# Side-chain replacements in a minibinder against a Piscinibacter copper-binding protein

The binder covers a largely nonpolar surface of a copper-binding protein from Piscinibacter, formed by a strand, a short helix, neighbouring loops and the proline-rich end of the chain. A histidine and two arginines add polar character. The binder has 94 residues and meets this surface with its first two helices. All structures and effects on binding described here come from computation, not experiment.

Target sequence: MKRRLLLQSLGTAVAATAMSAGMAEPLPSDPLRGEIVKIDPERGTVELQHEPIPYLRLPGKRTVFRYHHPTVVLRVKAGDRVIFRADRFDGALVVTGPMIPLPR

Starting binder: DEEEEEEYIEALFEMYDFRERIEEKLKKIEEKGKDDEEYRELKRYLETFYNANLAFMYFFLEAFTNGDKEGLKELMKEYKEFKEVALELLKEAQ

The predicted pose of the binder on its target:
Amino acid sequence: MKRRLLLQSLGTAVAATAMSAGMAEPLPSDPLRGEIVKIDPERGTVELQHEPIPYLRLPGKRTVFRYHHPTVVLRVKAGDRVIFRADRFDGALVVTGPMIPLPR
Amino acid sequence: DEEEEEEYIEALFEMYDFRERIEEKLKKIEEKGKDDEEYRELKRYLETFYNANLAFMYFFLEAFTNGDKEGLKELMKEYKEFKEVALELLKEAQ
Repeated sequence: MKRRLLLQSLGTAVAATAMSAGMAEPLPSDPLRGEIVKIDPERGTVELQHEPIPYLRLPGKRTVFRYHHPTVVLRVKAGDRVIFRADRFDGALVVTGPMIPLPR
Repeated sequence: DEEEEEEYIEALFEMYDFRERIEEKLKKIEEKGKDDEEYRELKRYLETFYNANLAFMYFFLEAFTNGDKEGLKELMKEYKEFKEVALELLKEAQ
């Protein structure tokens, strides 16, 4: 019977989730825009041409970011314009979500 | 429009976070090495959710790239139901 709560919950009615408004200054959770210059799957890095990112102290330029999971680059390639998130961990710049290609 | 686009983008970031959290739970179950029947059932359930979550990521990214607005609306509807269940599962697995 206890496992029923876990197994049967798939059919439960859905409650709406509220969305947040944007901020005056970008935060690490805010989406960023860029263009993929190069992906290096062997090193787990992606080079992006991007807009300025003040919280990372990056001017709008080309920067190499690390990524820690293949789903970050799942459906993207060099030349794609993308939406992404990034943050700094232990001095390294990391993409912290999937890169989302913009429609043509 | 812009509000809908932001909602789809946020969903994709949520799916990425769910993937990581489910992987962490699966690692903990395997590290314990338990053959408890409830742990085996929880593991199968987590694996089902992991695969469904990954499928959502693939289909959202495909629909978003192709500008498939109707496909995104249908995917978002299904995802909202999935998300409610996933959040409950991740709370109970803590």

Initially, binder helix 1 lays F13 and Y16 against target G97 and P98, while its E10 pairs with target R85 and its E23 hydrogen-bonds to target H69. Helix 2 covers target L74, R75 and I100. Each round is compared with the template, the best design so far. Replacements are always in the binder.

## Round 1: L to W at position 54

The predicted binding outlook for this replacement is negative. Leucine here in helix 2 only grazes target T71, and tryptophan does no more. The binder shifts, its D17 gaining a salt bridge to target R85 while its M57 leaves target P98. The ring may disturb the fit without adding useful contact.

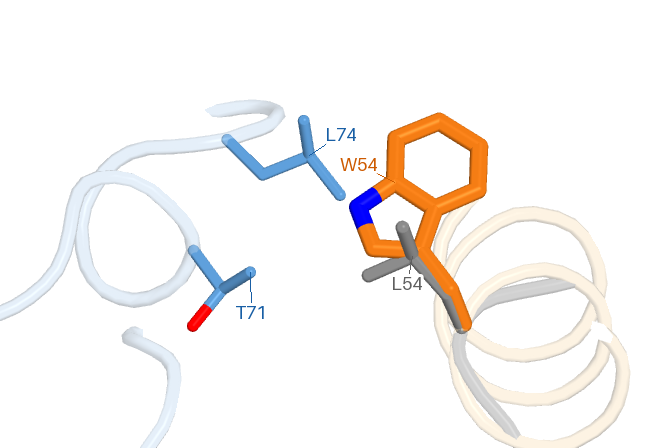
L to W at position 54 near target T71 and L74, with the old side chain gray, the new one orange and target residues blue. In every panel, a dashed line is a polar contact in that particular model; the discussion ignores those that don't recur across predictions.

## Round 2: K to Q at position 32

Introduce glutamine here and predicted binding stays about the same. The pose shifts, but neither side chain at this helix 1 position holds a steady target contact, which probably makes the lost charge unimportant.

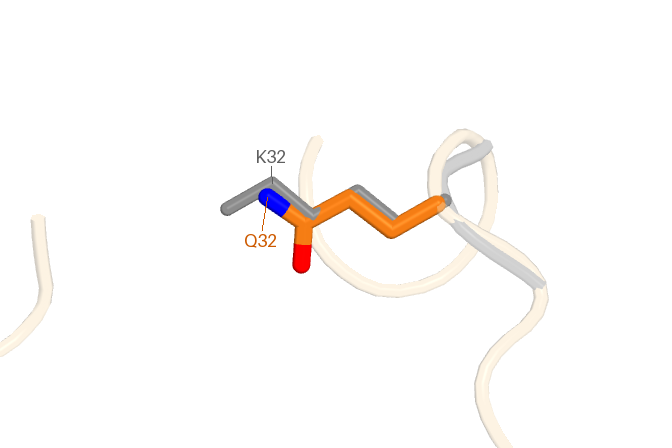
K to Q at position 32, with no target residue close enough to draw.

## Round 3: E to V at position 7, L to M at 12, V to I at 85

This set hardly moves predicted binding. Binder positions 7 and 85 stay off the interface, and M12 lies against target I100 as leucine did. In a shifted pose, binder Y50 takes over from E23 in hydrogen-bonding to target H69, so contacts are exchanged without evident gain.

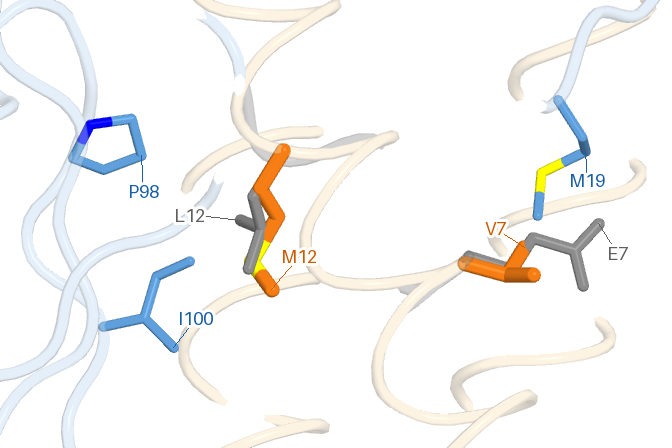
L to M at position 12 and E to V at 7, with target M19, P98 and I100.

## Round 4: E to L at position 7

The computed call on this replacement is no real difference. Position 7 again makes no lasting contact. The binder moves much as in round 3, with its F13 reaching target P31, though here it leaves both G97 and P98.

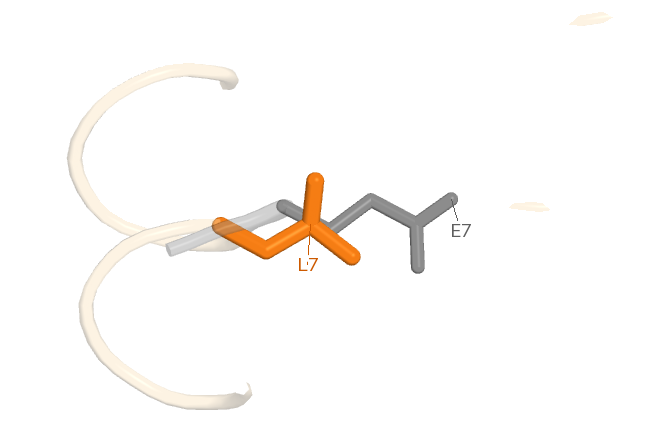
E to L at position 7, with no target residue within drawing range.

## Round 5: E to W at position 10, Y to F at 16, T to W at 65

The predicted outlook for these replacements is strongly negative, and the model cannot place the binder reliably. They remove the charge that paired with target R85, strip the hydroxyl from a ring lying along target H69, V72 and T96 to P98, and add bulk beside target P101. Any of these could be responsible.

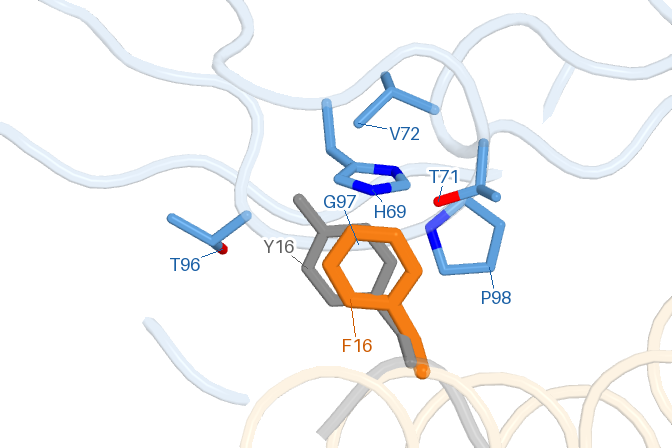
Y to F at position 16, overlaid on the template's pose beside target H69, V72 and T96 to P98.

## Round 6: E to F at position 7, Y to F at 16, F to Y at 64

Make these replacements and predicted binding falls sharply, again without a dependable pose. Binder F64 lay against target I100 and P103, a nonpolar site that may not suit a hydroxyl. Phenylalanine at 16 is shared with round 5, which makes it a suspect, but it is never tested alone.

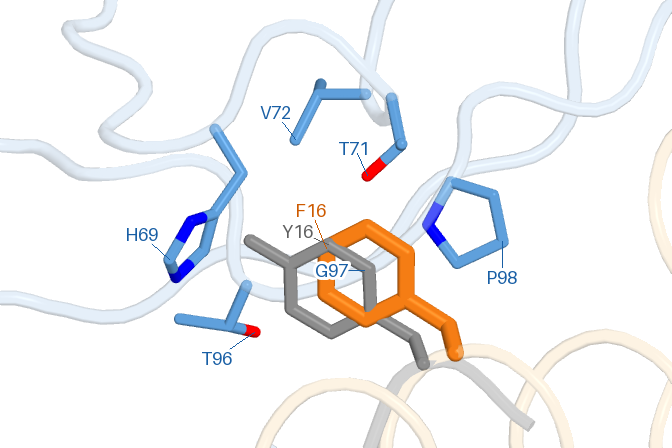
Y to F at position 16, with target H69, V72 and T96 to P98.

## Round 7: E to M at position 6, L to H at 42, Y to W at 58

This combination merits a look because it improves predicted binding. Binder E6 only brushed target M19, whereas methionine settles against target P31 in a shifted pose. In helix 2, W58 keeps the tyrosine's contact with target L74 and extends to R75, while position 42 remains off the interface. Broader nonpolar contact plausibly explains the gain, though no single replacement can be credited. All three enter the template.

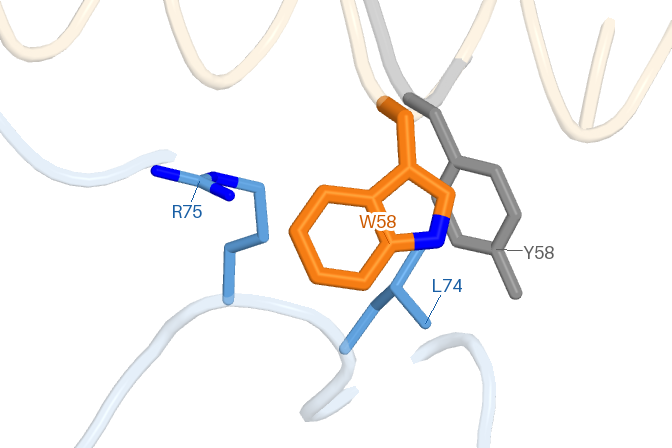
Y to W at position 58, with target L74 and R75.

## Round 8: E to N at position 23

The computed call on asparagine here is much worse. The glutamate's hydrogen bond to target H69 disappears, and the shorter, neutral side chain finds no partner. Binder Y16 and R19 also leave H69, and a new hydrogen bond to it from binder E20 does not compensate. The reach or charge of E23 appears to secure this part of helix 1.

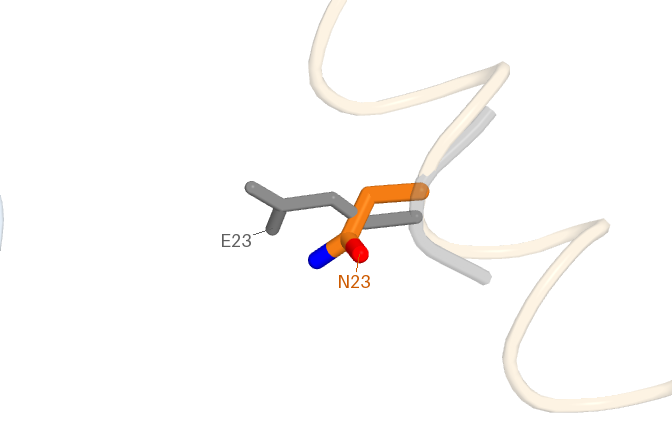
E to N at position 23, with no target residue near enough to show.

## Round 9: E to K at position 62

The modelled outlook for this charge reversal is strongly negative. Binder E62, in helix 2, rests against target R75, whereas lysine has no steady contact. The pose shifts, and binder Y16 loses target H69. Repulsion between lysine and arginine is a likely cause.

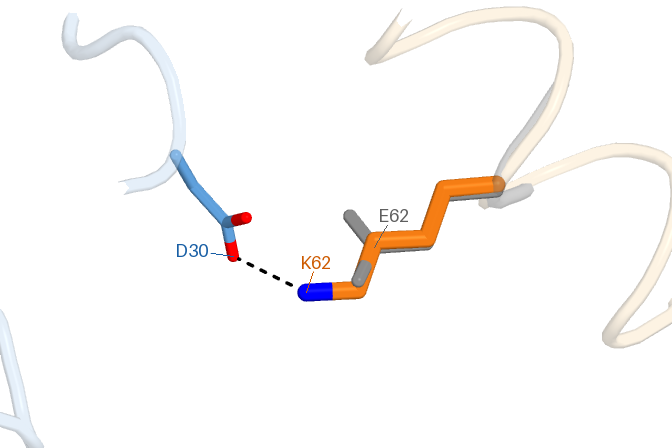
E to K at position 62, with target D30.

## Round 10: F to D at position 13, Y to I at 16, T to Y at 65

Introduce this trio and the model gives a steep decline in binding. The binder docks differently: its D13 forms a salt bridge with target R33, I16 meets target R33 and I83, and Y65 hydrogen-bonds to the backbone of target P98. These contacts apparently cannot replace the two aromatic rings that covered target G97 and P98.

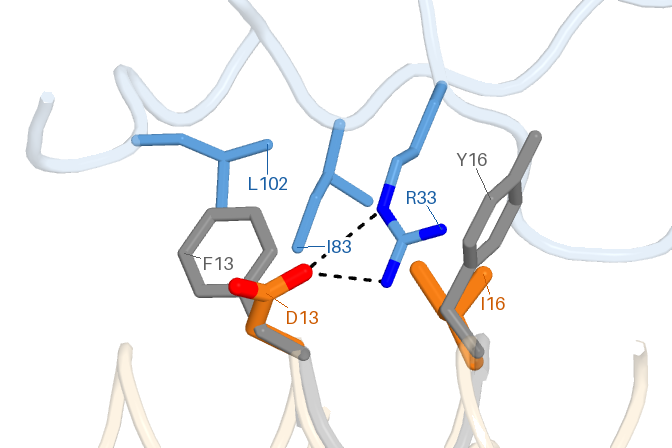
Y to I at position 16 and F to D at 13, with target R33, I83 and L102.

## Round 11: L to M at position 12, Y to H at 16, T to A at 65

These replacements deserve attention because they strengthen predicted binding. Binder M12 and A65 keep the contacts with target I100 and P101, respectively. H16 retains target G97 and P98 but gives up the tyrosine's reach to H69, V72 and T96. Elsewhere, binder E62 now forms a salt bridge with target R75, and binder F64 gains target L102.

Smaller side chains at 16 and 65 may let helix 2 sit better, although their effects are not separated. All three replacements are carried forward.

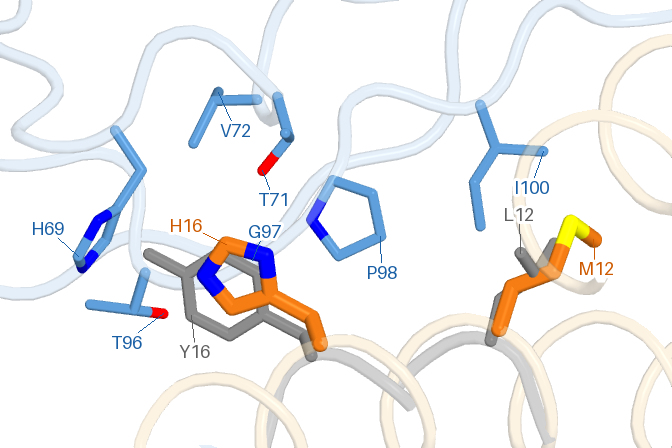
Y to H at position 16 and L to M at 12, with target H69, G97, P98 and I100.

## Round 12: E to Q at position 14, E to R at 62, A to F at 65

The computed verdict on this set is far worse, with no trustworthy pose. Binder E14 had no steady contact, but arginine at 62 removes the acidic partner of target R75, and phenylalanine may crowd target P101. The result agrees with round 9 without isolating the charge reversal.

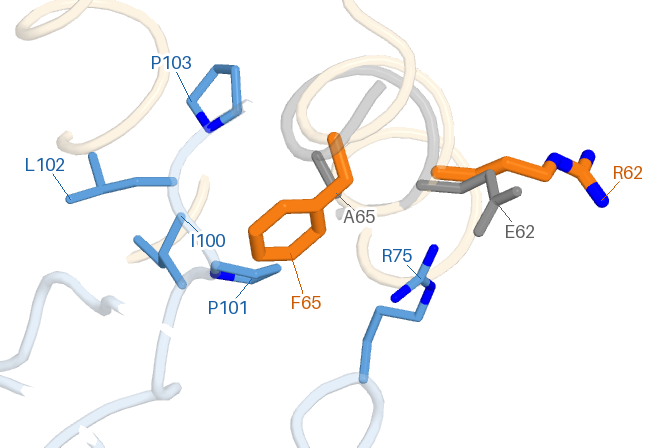
E to R at position 62 and A to F at 65, overlaid on the template's pose near target R75 and P101.

## Round 13: E to A at position 14

The predicted outlook for alanine here is neutral. Neither residue engages the target steadily, although the pose shifts. This suggests that losing E14 contributed little in round 12.

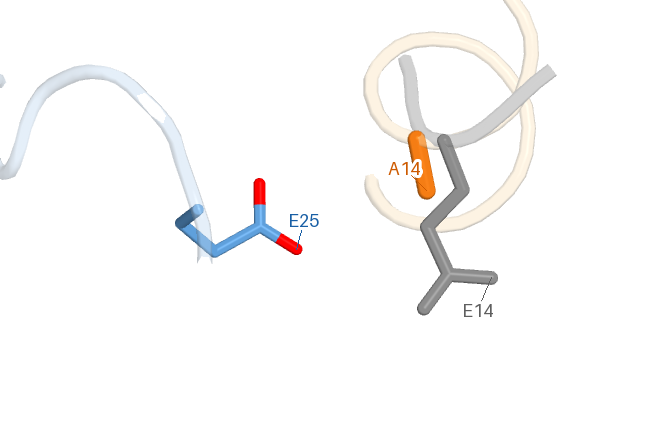
E to A at position 14, with target E25.

## Round 14: I to W at position 9, F to D at 13, E to F at 20

Apply these helix 1 replacements and predicted binding drops heavily, leaving the pose uncertain. Binder I9 touched target I83, and E20 had no steady partner. Binder F13 spanned target I83 to R85, G97, P98 and I100. Aspartate is poorly suited to that largely nonpolar site, though the added rings may also contribute.

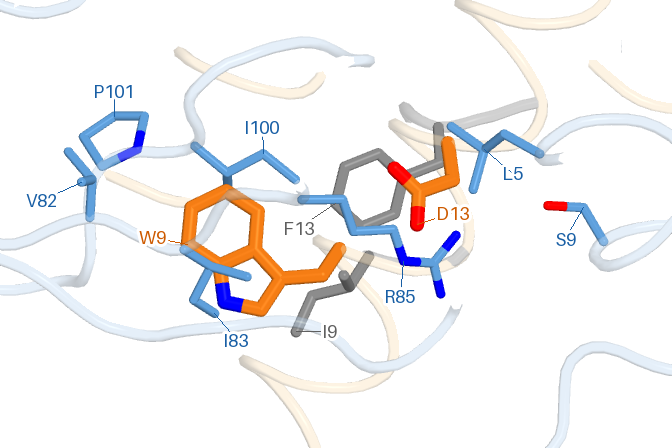
F to D at position 13 and I to W at 9, overlaid on the template's pose near target I83, R85 and I100.

## Round 15: D to Y at position 17, E to Y at 20, W to V at 58

This set is worth a look because it impairs predicted binding. Neither tyrosine finds a steady partner. Valine only skims target L74 and R75, where tryptophan lay against L74, and binder L61 also loses L74 as the pose shifts. Thinner coverage of that leucine is a plausible cause.

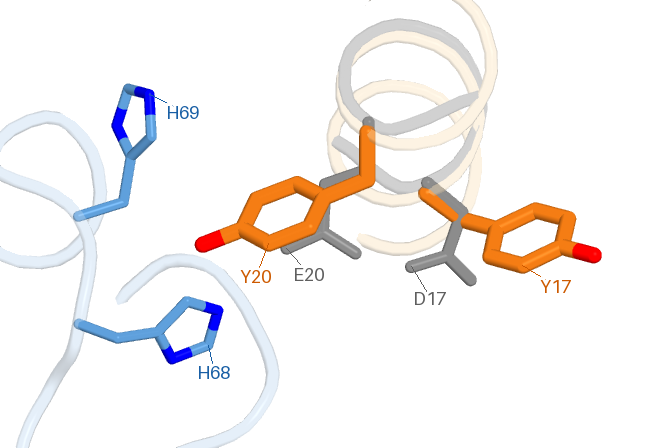
E to Y at position 20 and D to Y at 17, with target H68 and H69.

## Round 16: F to H at position 13, F to E at 18, L to W at 61

The model's call on these replacements is much worse, and no reliable pose emerges. Histidine makes position 13 more polar, and tryptophan enlarges a side chain that fitted among target L74, R75 and I100. Binder F18 had no steady target contact, but a charge there might unsettle the binder's own fold. The effects cannot be separated.

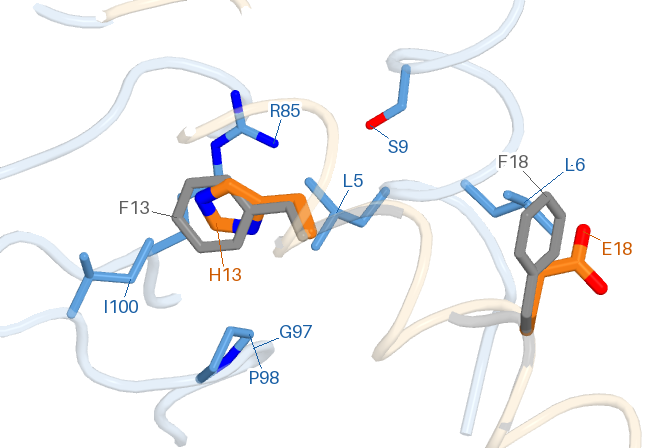
F to H at position 13 and F to E at 18, overlaid on the template's pose near target R85, G97, P98 and I100.

## Round 17: E to K at position 62

On the current template, the predicted outlook for lysine is strongly negative. It still touches target R75 but cannot form the glutamate's salt bridge. A new pairing of binder E10 with target R85 in the shifted pose does not make up the loss. With round 9, this points to a preference for negative charge here.

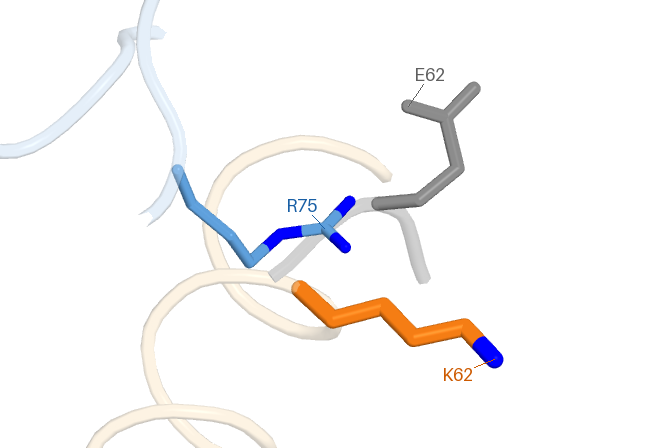
E to K at position 62, with target R75.

## Round 18: E to M at position 20

Introduce methionine here and predicted binding improves. The glutamate had no steady contact, whereas methionine lies against target H69, with no other contact changes. Its flexible, nonpolar chain probably covers the histidine ring, which position 16 stopped touching in round 11. The replacement joins the template.

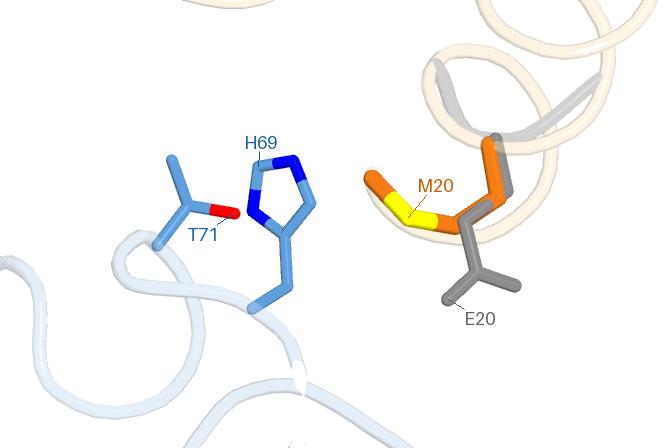
E to M at position 20, with target H69 and T71.

## Round 19: E to Q at position 10, K to A at 28, K to L at 34

This set leaves predicted binding essentially unchanged. Binder E10 has no steady partner in this template, and glutamine merely brushes target S29 and P31. Position 28 and loop position 34 stay off the interface. Binder D17 gains a salt bridge to target R85 while binder L61 loses target L74, changes that may offset each other.

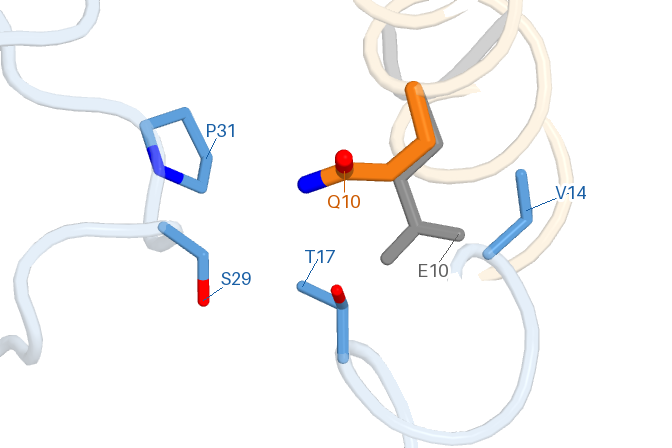
E to Q at position 10, with target V14, T17, S29 and P31.

## The resulting design

The best design is the template from round 18. It carries M6, M12, H16, M20, H42, W58 and A65, has a confidently modelled interface, and is predicted to bind far better than the starting design.

Final binder: DEEEEMEYIEAMFEMHDFRMRIEEKLKKIEEKGKDDEEYREHKRYLETFYNANLAFMWFFLEAFANGDKEGLKELMKEYKEFKEVALELLKEAQ

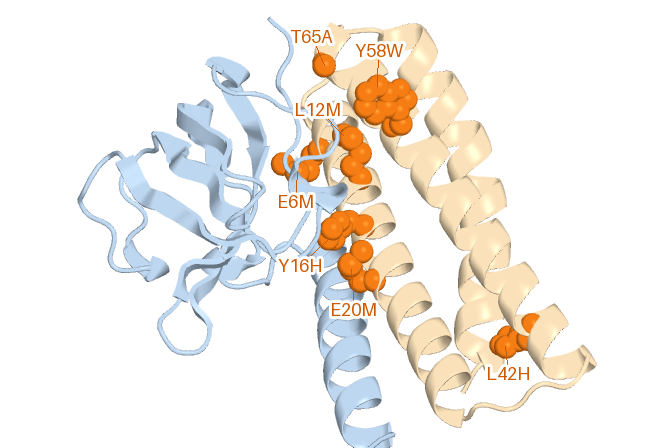
The final complex, with the target pale blue, the binder pale orange and side chains that differ from the start as orange spheres.

## What the target wants from a binder

The predictions favor a nonpolar centre with specific polar partners at its edges. Binder F13 spans target P31, I83 to R85, P98 and I100, flanked by aliphatic M6, I9 and M12, with histidine at 16 over target G97 and P98. In helix 2, M57 meets target P98, a large ring at 58 and leucine at 61 cover target L74 and R75, and F64 covers target I100 to P103 beside a small residue at 65.

The clearest single-replacement evidence favors glutamate at binder position 62 for target R75, and glutamate at 23 with methionine at 20 for target H69. Salt bridges to target R85 come and go without tracking the outcome, and binder positions 7, 14 and 32 appear tolerant.

The predictions argue against positive charge at 62, asparagine at 23 and tryptophan at 54. They also disfavor polar residues at 13, phenylalanine or isoleucine at 16, valine at 58 and aromatic bulk at 61 or 65, although these are tested only alongside other replacements.